# Side-chain choices for an antibody Fv against a DUF1090 protein

The target is a DUF1090 family protein from Chitinibacteraceae, or possibly one domain of it.

Target sequence: MKSTLVMMLLLSSCVALAEQYYQADPAKLAQLEAQRCAKLQKENNLINQRLSGNNKPYDIAKMKDRQKVLQADYAKFCTK

Starting Fv, heavy chain (HC) and light chain (LC): VH: QITLKESGPTLVKPTQTLTLTCTFSGFSSTTPGIAISWIRQPPGKALEWLASIYLEDIKAYNPSLKSRLTVTKDTSKNQVVLTMTNMDPVDTATYYCARSDGYGFDYWGQGTLVTVSS VL: DIQMTQSPSSLSTSVGDRVTITCRASQDISVALAWYQQKPGKAPKLLIYDADTLQSGVASRFSGSGSGTDFTFTISSLQPEDVATYFCQQSWTSPDTFGQGTKLEIK

Structure prediction before any mutation:
């Protein structure tokens, strides 16, 4: 296997040490956080669509409670 | 780790009442957005949703079976119980309990085959 | 109740081939559709929810698309371990309903 120095040069493309790599790369961490936040916002929009077409008490209660959880996550991790 | 397991009789006679227990672990049944559901599958046929229970007292039943079904929850034991009355040979199926997060059934028990026969 | 109709009912193809399965809802369900894999004697496994969102831990060769009434499930390159029955499920409104399944085999 290659030396640690050669391995770091090859890591510019892809390696299985992702946890250590991500901790050392602030731009990559910011990209992953932005992707997570976009996914949370998409999920919230999909729940709003489901709620607008649903009138059954069980479905409505579950969707609203799910929405509260994802909105709390968004506020915690995705607001400035 | 999230697990669910069905328990109860594997053989019942026509007209008898089936009682199945789902024992789960690794999550709280009072978590917002999380429901426990019962789903069955006759041999070689499509899955059929039977009932769901959300939080303590919000329940839903398949309308075609509603008069025969009761679902209850014992939060202190992490158990959900399904009761189905007036069993018939056409009710022979594998019965699953599953967790729903509002989008799909993300965790399932292994299932229990219930045979209804004289 | 919303009826879910799958096509085809069975499919036999080769390792490495692209597999396409369709699901049609009897009314508009927006994107409230999930896809499951089920192997003989096992419980179903959730692969895709909200029509196109891959469940955590699911291989990237699986994908989904569609909205409204017409939905498609795709395996980009069939692997030997993908032999199973696949089915869709709507979660737009109760009762949740399932397709009858598509049995996938390798030639």

The site is mostly helical and rich in charge. It runs from Lys39 to Arg66, with a loop at Asn55 and Lys56. Binder residues always carry HC or LC here, unlabeled residues are the target's, and numbering is sequential along each chain.

All structures and binding outcomes here are computed, not measured. Each mutant is built on and compared with the working design, meaning the best so far.

## LC CDR3 and its neighbors around Asp59

Changing LC aspartate 50 to asparagine and LC serine 94 to arginine is predicted to be deleterious. LC Ser94 originally hydrogen-bonds to Asp59, while LC Asp50 has no steady partner. The mutant cannot be placed reliably, so there is no evidence that arginine makes use of the nearby acid.

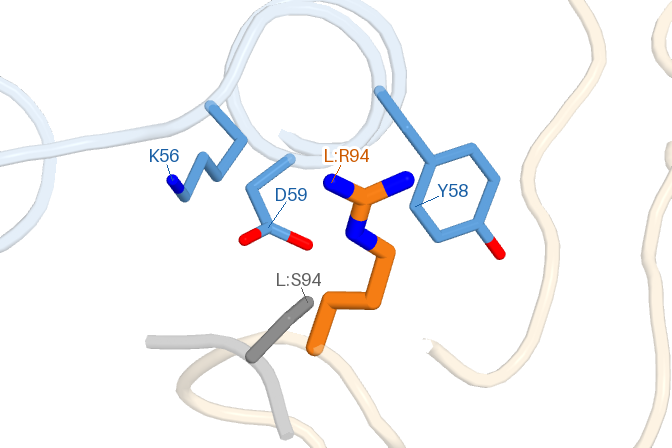
LC serine 94 to arginine near Lys56, Tyr58 and Asp59, with the old side chain gray, the new one orange and target residues blue. Only one of the repeated predictions is pictured each time, with dashes for its possible hydrogen bonds; the discussion ignores those that don't recur across predictions.

The mutant with HC tyrosine 54 to glutamate and LC serine 94 to glutamate is expected to be a weaker binder. The original residues hydrogen-bond to Asp65 and Asp59, respectively. No dependable pose emerges, but putting an acid opposite each aspartate plausibly causes repulsion.

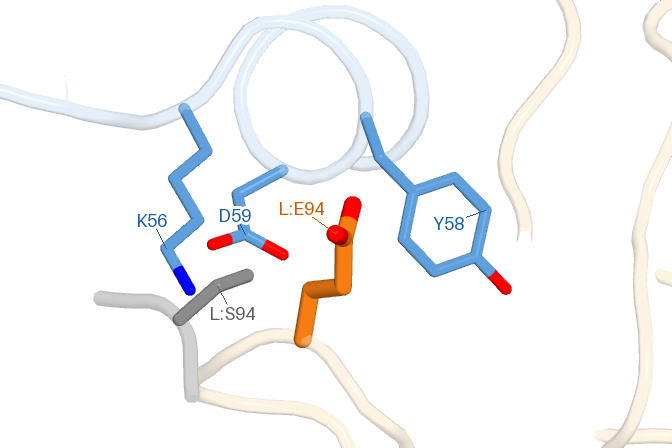
LC serine 94 to glutamate, with Lys56, Tyr58 and Asp59.

Combining HC isoleucine 53 to valine, HC aspartate 101 to asparagine and LC proline 95 to isoleucine is computed to be unfavorable. None of the original residues touches the target consistently and the new pose is uncertain, so contacts do not explain this result.

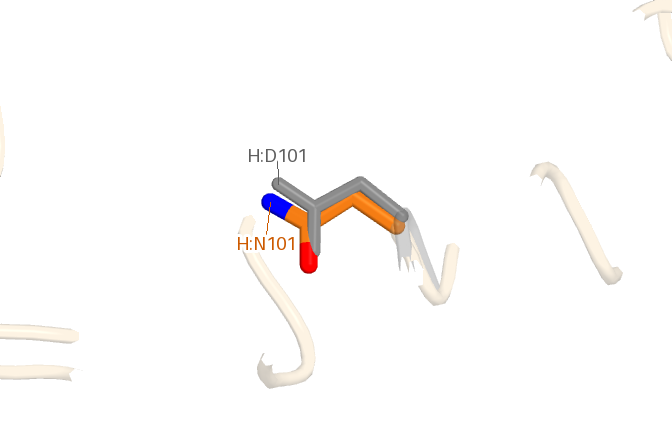
HC aspartate 101 to asparagine, overlaid on the earlier pose, with no target residue close enough to draw.

## The surface around Asp65 and Lys62

Together, HC glycine 33 to histidine, HC tyrosine 54 to asparagine and HC leucine 55 to tyrosine are predicted to stabilize the complex greatly, and this becomes the working design. HC Asn54 keeps the packing on Tyr58 but gives up Ala61 and the hydrogen bond to Asp65. HC Tyr55 now bonds to and rests against Asp65, where leucine had no steady contact, and HC His33 packs there too. The pose shifts, and HC Ile58 gains Pro57. Better coverage of Asp65 may explain the gain, though no substitution is isolated.

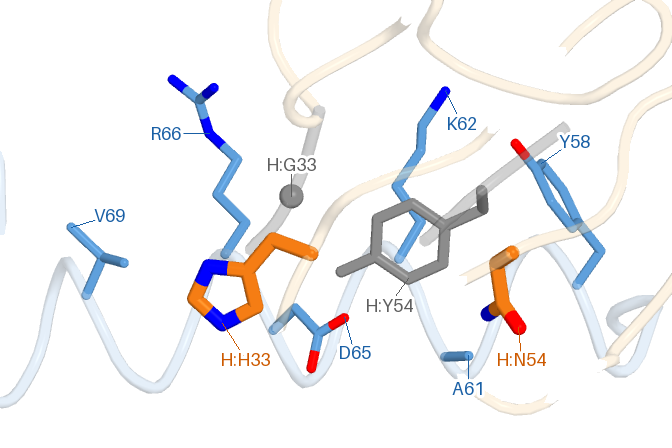
HC tyrosine 54 to asparagine and HC glycine 33 to histidine, with Tyr58, Ala61, Lys62 and Asp65.

Returning HC histidine 33 to glycine while changing LC serine 91 to phenylalanine is predicted to be beneficial, and both carry forward. LC Phe91 retains the backbone hydrogen bond to Lys62 and adds packing against that lysine, while LC Trp92 gains Ile47. HC Gly33 only grazes Asp65, so the histidine's packing appears dispensable.

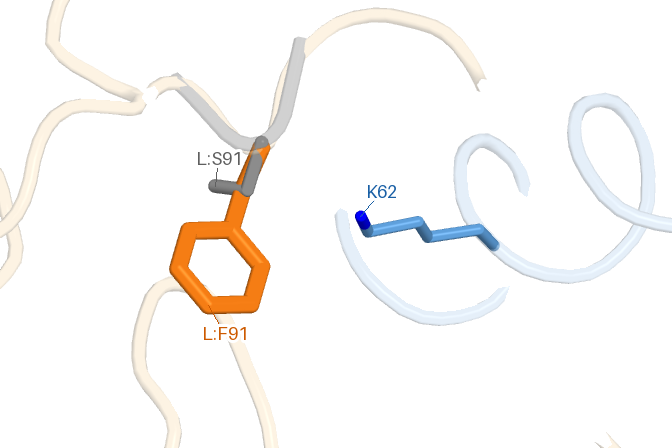
LC serine 91 to phenylalanine beside Lys62, with the old binder overlaid on the new pose.

## The light chain from Glu43 to Asp59

A mutant carrying LC serine 30 to glutamine, LC aspartate 50 to tyrosine and LC serine 94 to alanine is expected to be a much weaker binder. In the working design, LC Asp50 forms a salt bridge with Arg66, LC Ser94 hydrogen-bonds to Lys56 and Asp59, and LC Ser30 is peripheral. The mutant has no trustworthy pose, perhaps because it lacks both the carboxylate and the bonding hydroxyl.

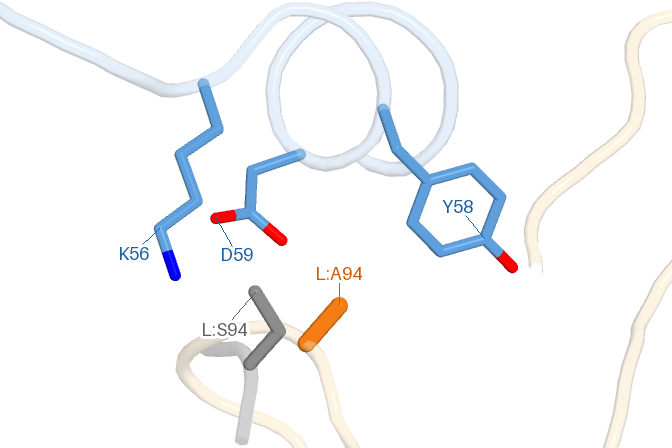
LC serine 94 to alanine, with Lys56, Tyr58 and Asp59.

Changing LC valine 31 to isoleucine, LC phenylalanine 91 to glycine and LC threonine 93 to leucine is computed to be favorable, and all three join the working design. LC Ile31 packs against Glu43, which valine hardly reaches. LC Leu93 trades a hydrogen bond to Arg50 for packing on Arg50 and Asp59, and LC Trp92 loses its backbone bond to Arg50. LC Gly91 keeps the backbone bond to Lys62 without the ring. Charged side chains have nonpolar stems, and covering these may outweigh the lost contacts.

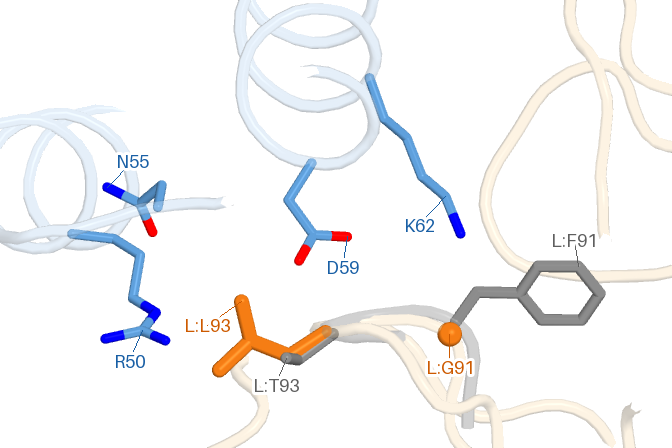
LC threonine 93 to leucine and LC phenylalanine 91 to glycine, with Arg50, Asn55, Asp59 and Lys62.

## Tyr58 and the Leu46–Ile47 patch

The set of HC serine 52 to methionine, LC aspartate 28 to valine and LC tryptophan 92 to glutamate is far inferior by the score. HC Ser52 sits against Tyr58, LC Trp92 covers Leu46 and Ile47, and LC Asp28 merely brushes Leu46. With no reliable new pose, the likely causes are crowding at Tyr58 and a charge facing the hydrophobic patch.

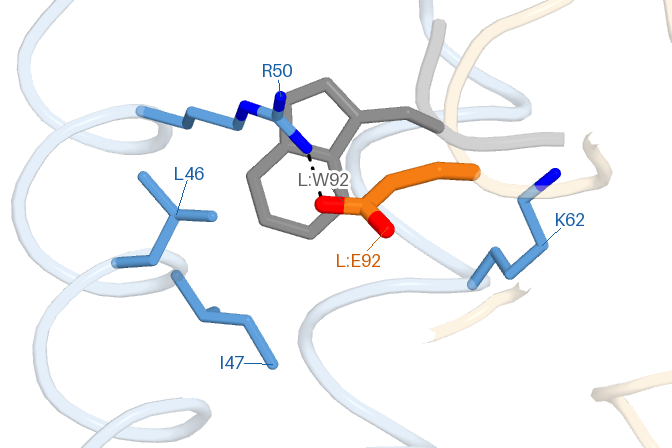
LC tryptophan 92 to glutamate, with Leu46, Ile47, Arg50 and Lys62.

Changing HC isoleucine 58 to tryptophan, LC leucine 93 to tyrosine and LC serine 94 to alanine is predicted to destabilize the complex severely. HC Trp58 adds Ala61, but the pose moves and HC Ala35, HC Ser52 and HC Asn54 all leave Tyr58. LC Tyr93 loses Asp59, and LC Ala94 touches Tyr58 but retains only one hydrogen bond, through the backbone to Asp59. New contacts with Asp65 and Lys68 apparently do not compensate.

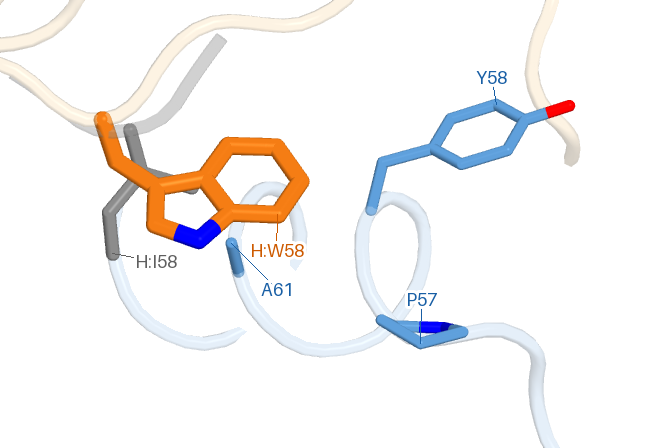
HC isoleucine 58 to tryptophan near Pro57, Tyr58 and Ala61, with the old binder overlaid on the new pose.

The combination of HC alanine 60 to valine, LC glycine 91 to alanine and LC aspartate 96 to tyrosine is predicted to be neutral and is not kept. The first two preserve their contacts. LC Tyr96 exchanges a salt bridge with Lys62 for packing on Tyr58 and a hydrogen bond to Asp59. With small gains and losses nearby, this looks like an even trade.

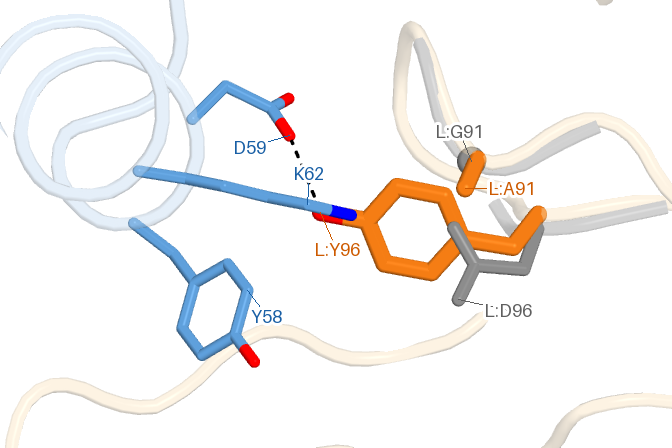
LC aspartate 96 to tyrosine and LC glycine 91 to alanine near Tyr58, Asp59 and Lys62, with the old binder overlaid on the new pose.

## Both chains across the helical face

With HC asparagine 54 to alanine, HC tyrosine 103 to tryptophan and LC aspartate 28 to valine, the mutant is about equal by the score, so the working design stands. HC Trp103 gives up Glu43, hydrogen bond included, but keeps Arg66 and adds Lys62 and Met63, which may balance the loss. HC Ala54 still meets Tyr58, and LC Val28 remains marginal.

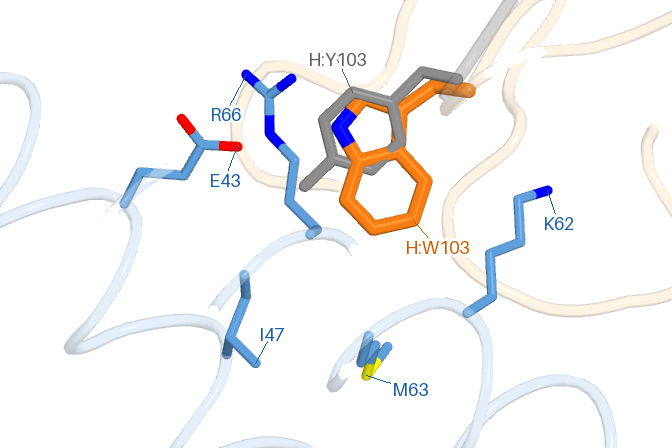
HC tyrosine 103 to tryptophan, with Glu43, Lys62, Met63 and Arg66.

Changing LC aspartate 28 to isoleucine, LC tryptophan 92 to isoleucine and LC serine 94 to phenylalanine is computed to be highly unfavorable. No clear pose results. Isoleucine is hydrophobic but may be too small to cover Leu46 and Ile47 as the indole does, and phenylalanine has no hydroxyl to offer Lys56 or Asp59.

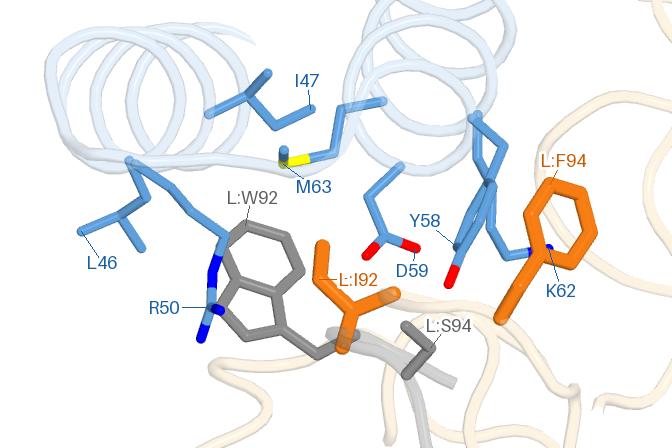
LC serine 94 to phenylalanine and LC tryptophan 92 to isoleucine, with Leu46, Ile47, Tyr58 and Asp59.

The mutant with HC serine 52 to tyrosine, HC glycine 102 to aspartate and LC serine 30 to tyrosine is expected to be a far weaker binder. HC Gly102 only skims Lys62, as LC Ser30 does Glu43 and Leu46. HC Ser52 directly abuts Tyr58, so a ring may not fit there, though the uncertain pose leaves the cause open.

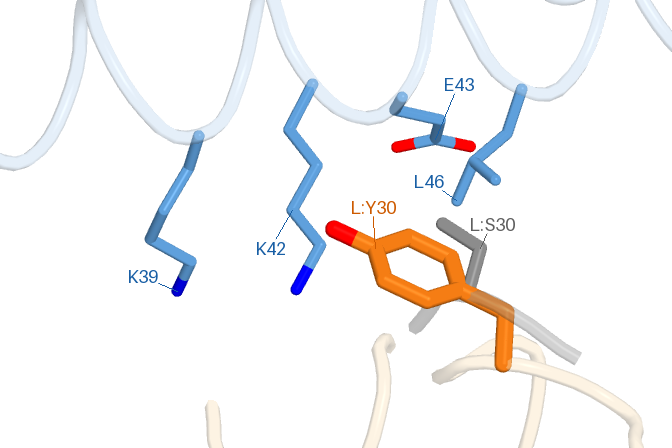
LC serine 30 to tyrosine, with Lys39, Lys42, Glu43 and Leu46.

Together, HC asparagine 54 to glutamate, HC tyrosine 103 to phenylalanine and LC leucine 93 to phenylalanine are predicted to be deleterious. HC Glu54 brings negative charge near Asp65, HC Phe103 trades Glu43 for Lys62 and Met63, and LC Phe93 loses Asp59. HC Trp103 makes the same trade in a neutral mutant, so the other two substitutions are likelier causes.

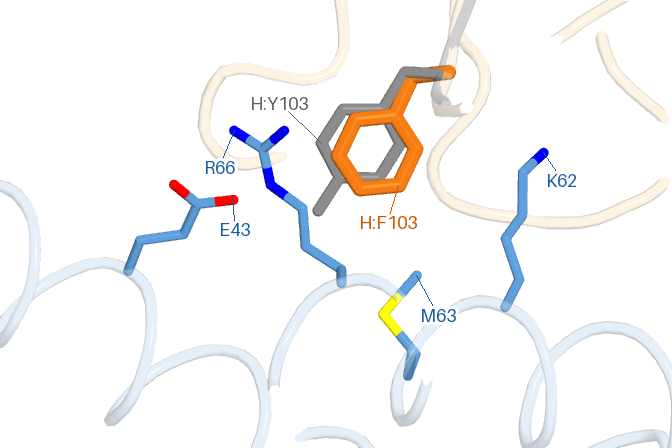
HC tyrosine 103 to phenylalanine near Glu43, Lys62, Met63 and Arg66, with the old binder overlaid on the new pose.

Changing HC serine 52 to glutamate, LC glycine 91 to glutamate and LC leucine 93 to tyrosine is predicted to destabilize the complex greatly. The original residues contact Tyr58, Lys62 and the Arg50–Asp59 pair, respectively. The mutant cannot be positioned with confidence, but all three side chains grow, so crowding is plausible.

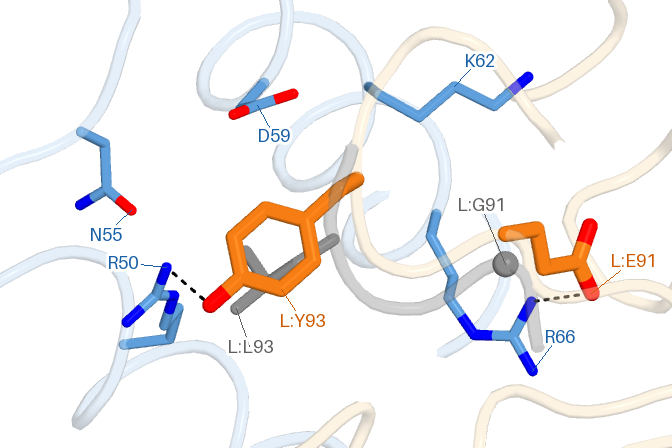
LC leucine 93 to tyrosine and LC glycine 91 to glutamate, with Arg50, Asp59, Lys62 and Arg66.

A mutant combining HC tyrosine 103 to aspartate, LC tryptophan 92 to isoleucine and LC serine 94 to asparagine is greatly inferior by the score. In a shifted pose, HC Asp103 forms a salt bridge with Arg66 but loses Glu43. LC Ile92 meets Arg50 instead of Leu46 and Ile47, and LC Asn94 bonds to Asp59 and Lys62 but not Lys56. The new salt bridge seems a poor return for the lost packing.

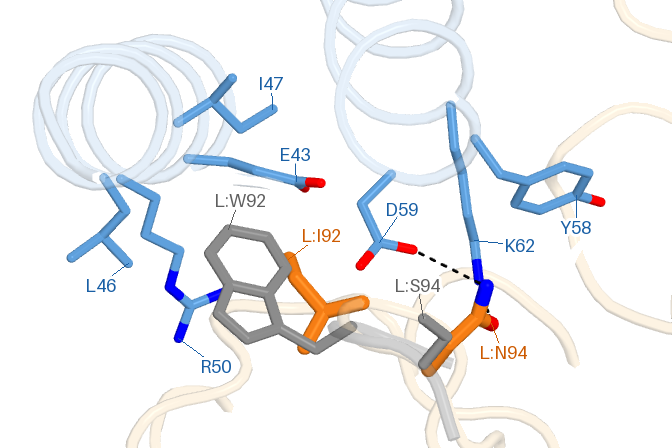
LC serine 94 to asparagine and LC tryptophan 92 to isoleucine, with Leu46, Ile47, Arg50, Asp59 and Lys62.

Changing HC serine 52 to tyrosine, HC asparagine 54 to valine and LC serine 30 to tryptophan is computed to be strongly unfavorable. Both original HC residues lie against Tyr58, while LC Ser30 sits at the rim. No reliable pose emerges, and excess bulk beside Tyr58 or at the rim could be responsible.

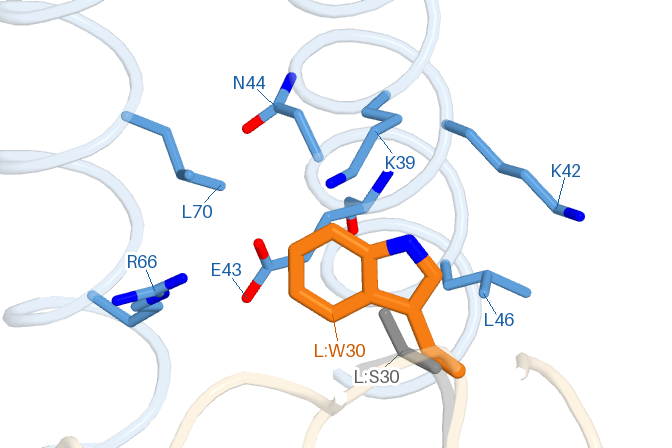
LC serine 30 to tryptophan, overlaid on the earlier pose near Lys39, Lys42, Glu43 and Leu46.

## The whole interface

The best design differs from the start by HC Asn54, HC Tyr55, LC Ile31, LC Gly91 and LC Leu93. It is expected to be a much stronger binder, and its interface is predicted with confidence.

Final sequence: VH: QITLKESGPTLVKPTQTLTLTCTFSGFSSTTPGIAISWIRQPPGKALEWLASINYEDIKAYNPSLKSRLTVTKDTSKNQVVLTMTNMDPVDTATYYCARSDGYGFDYWGQGTLVTVSS VL: DIQMTQSPSSLSTSVGDRVTITCRASQDISIALAWYQQKPGKAPKLLIYDADTLQSGVASRFSGSGSGTDFTFTISSLQPEDVATYFCQQGWLSPDTFGQGTKLEIK

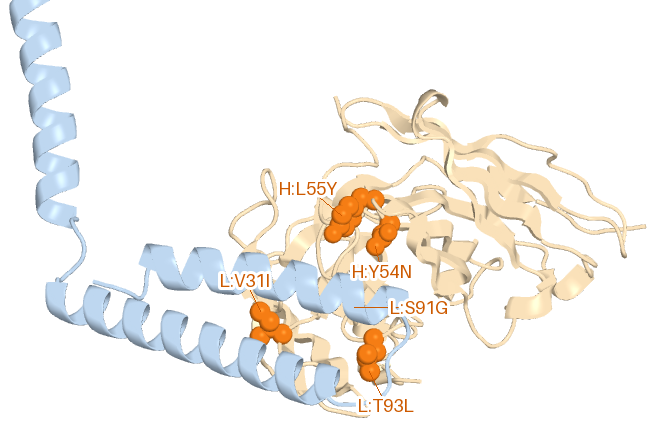
The final complex, with the target pale blue, the binder pale orange and side chains that differ from the start as orange spheres.

The predictions favor surrounding Tyr58 with modest side chains: HC Ala35, HC Ser52, HC Asn54, HC Ile58 and HC Ala60. They also favor the broad ring of LC Trp92 over Leu46 and Ile47, and the small hydroxyl side chain of LC Ser94 at Lys56 and Asp59. Every mutant replacing HC Ser52, LC Trp92 or LC Ser94 ranks lower, although none of these is changed alone.

For the charged surface, the predictions favor tyrosines that both pack and hydrogen-bond, with HC Tyr55 at Asp65 and HC Tyr103 at Glu43, plus aliphatic packing from LC Ile31 and LC Leu93. LC Asp50, LC Asp52 and LC Asp96 pair with Arg66, Lys39 and Lys62, respectively, while LC Gly91 holds Lys62 through a backbone bond. HC Trp103 and LC Tyr96 appear tolerable in the combinations tried. The predictions argue against crowding Tyr58, placing acids beside Asp59 or Asp65, and uncovering the hydrophobic patch.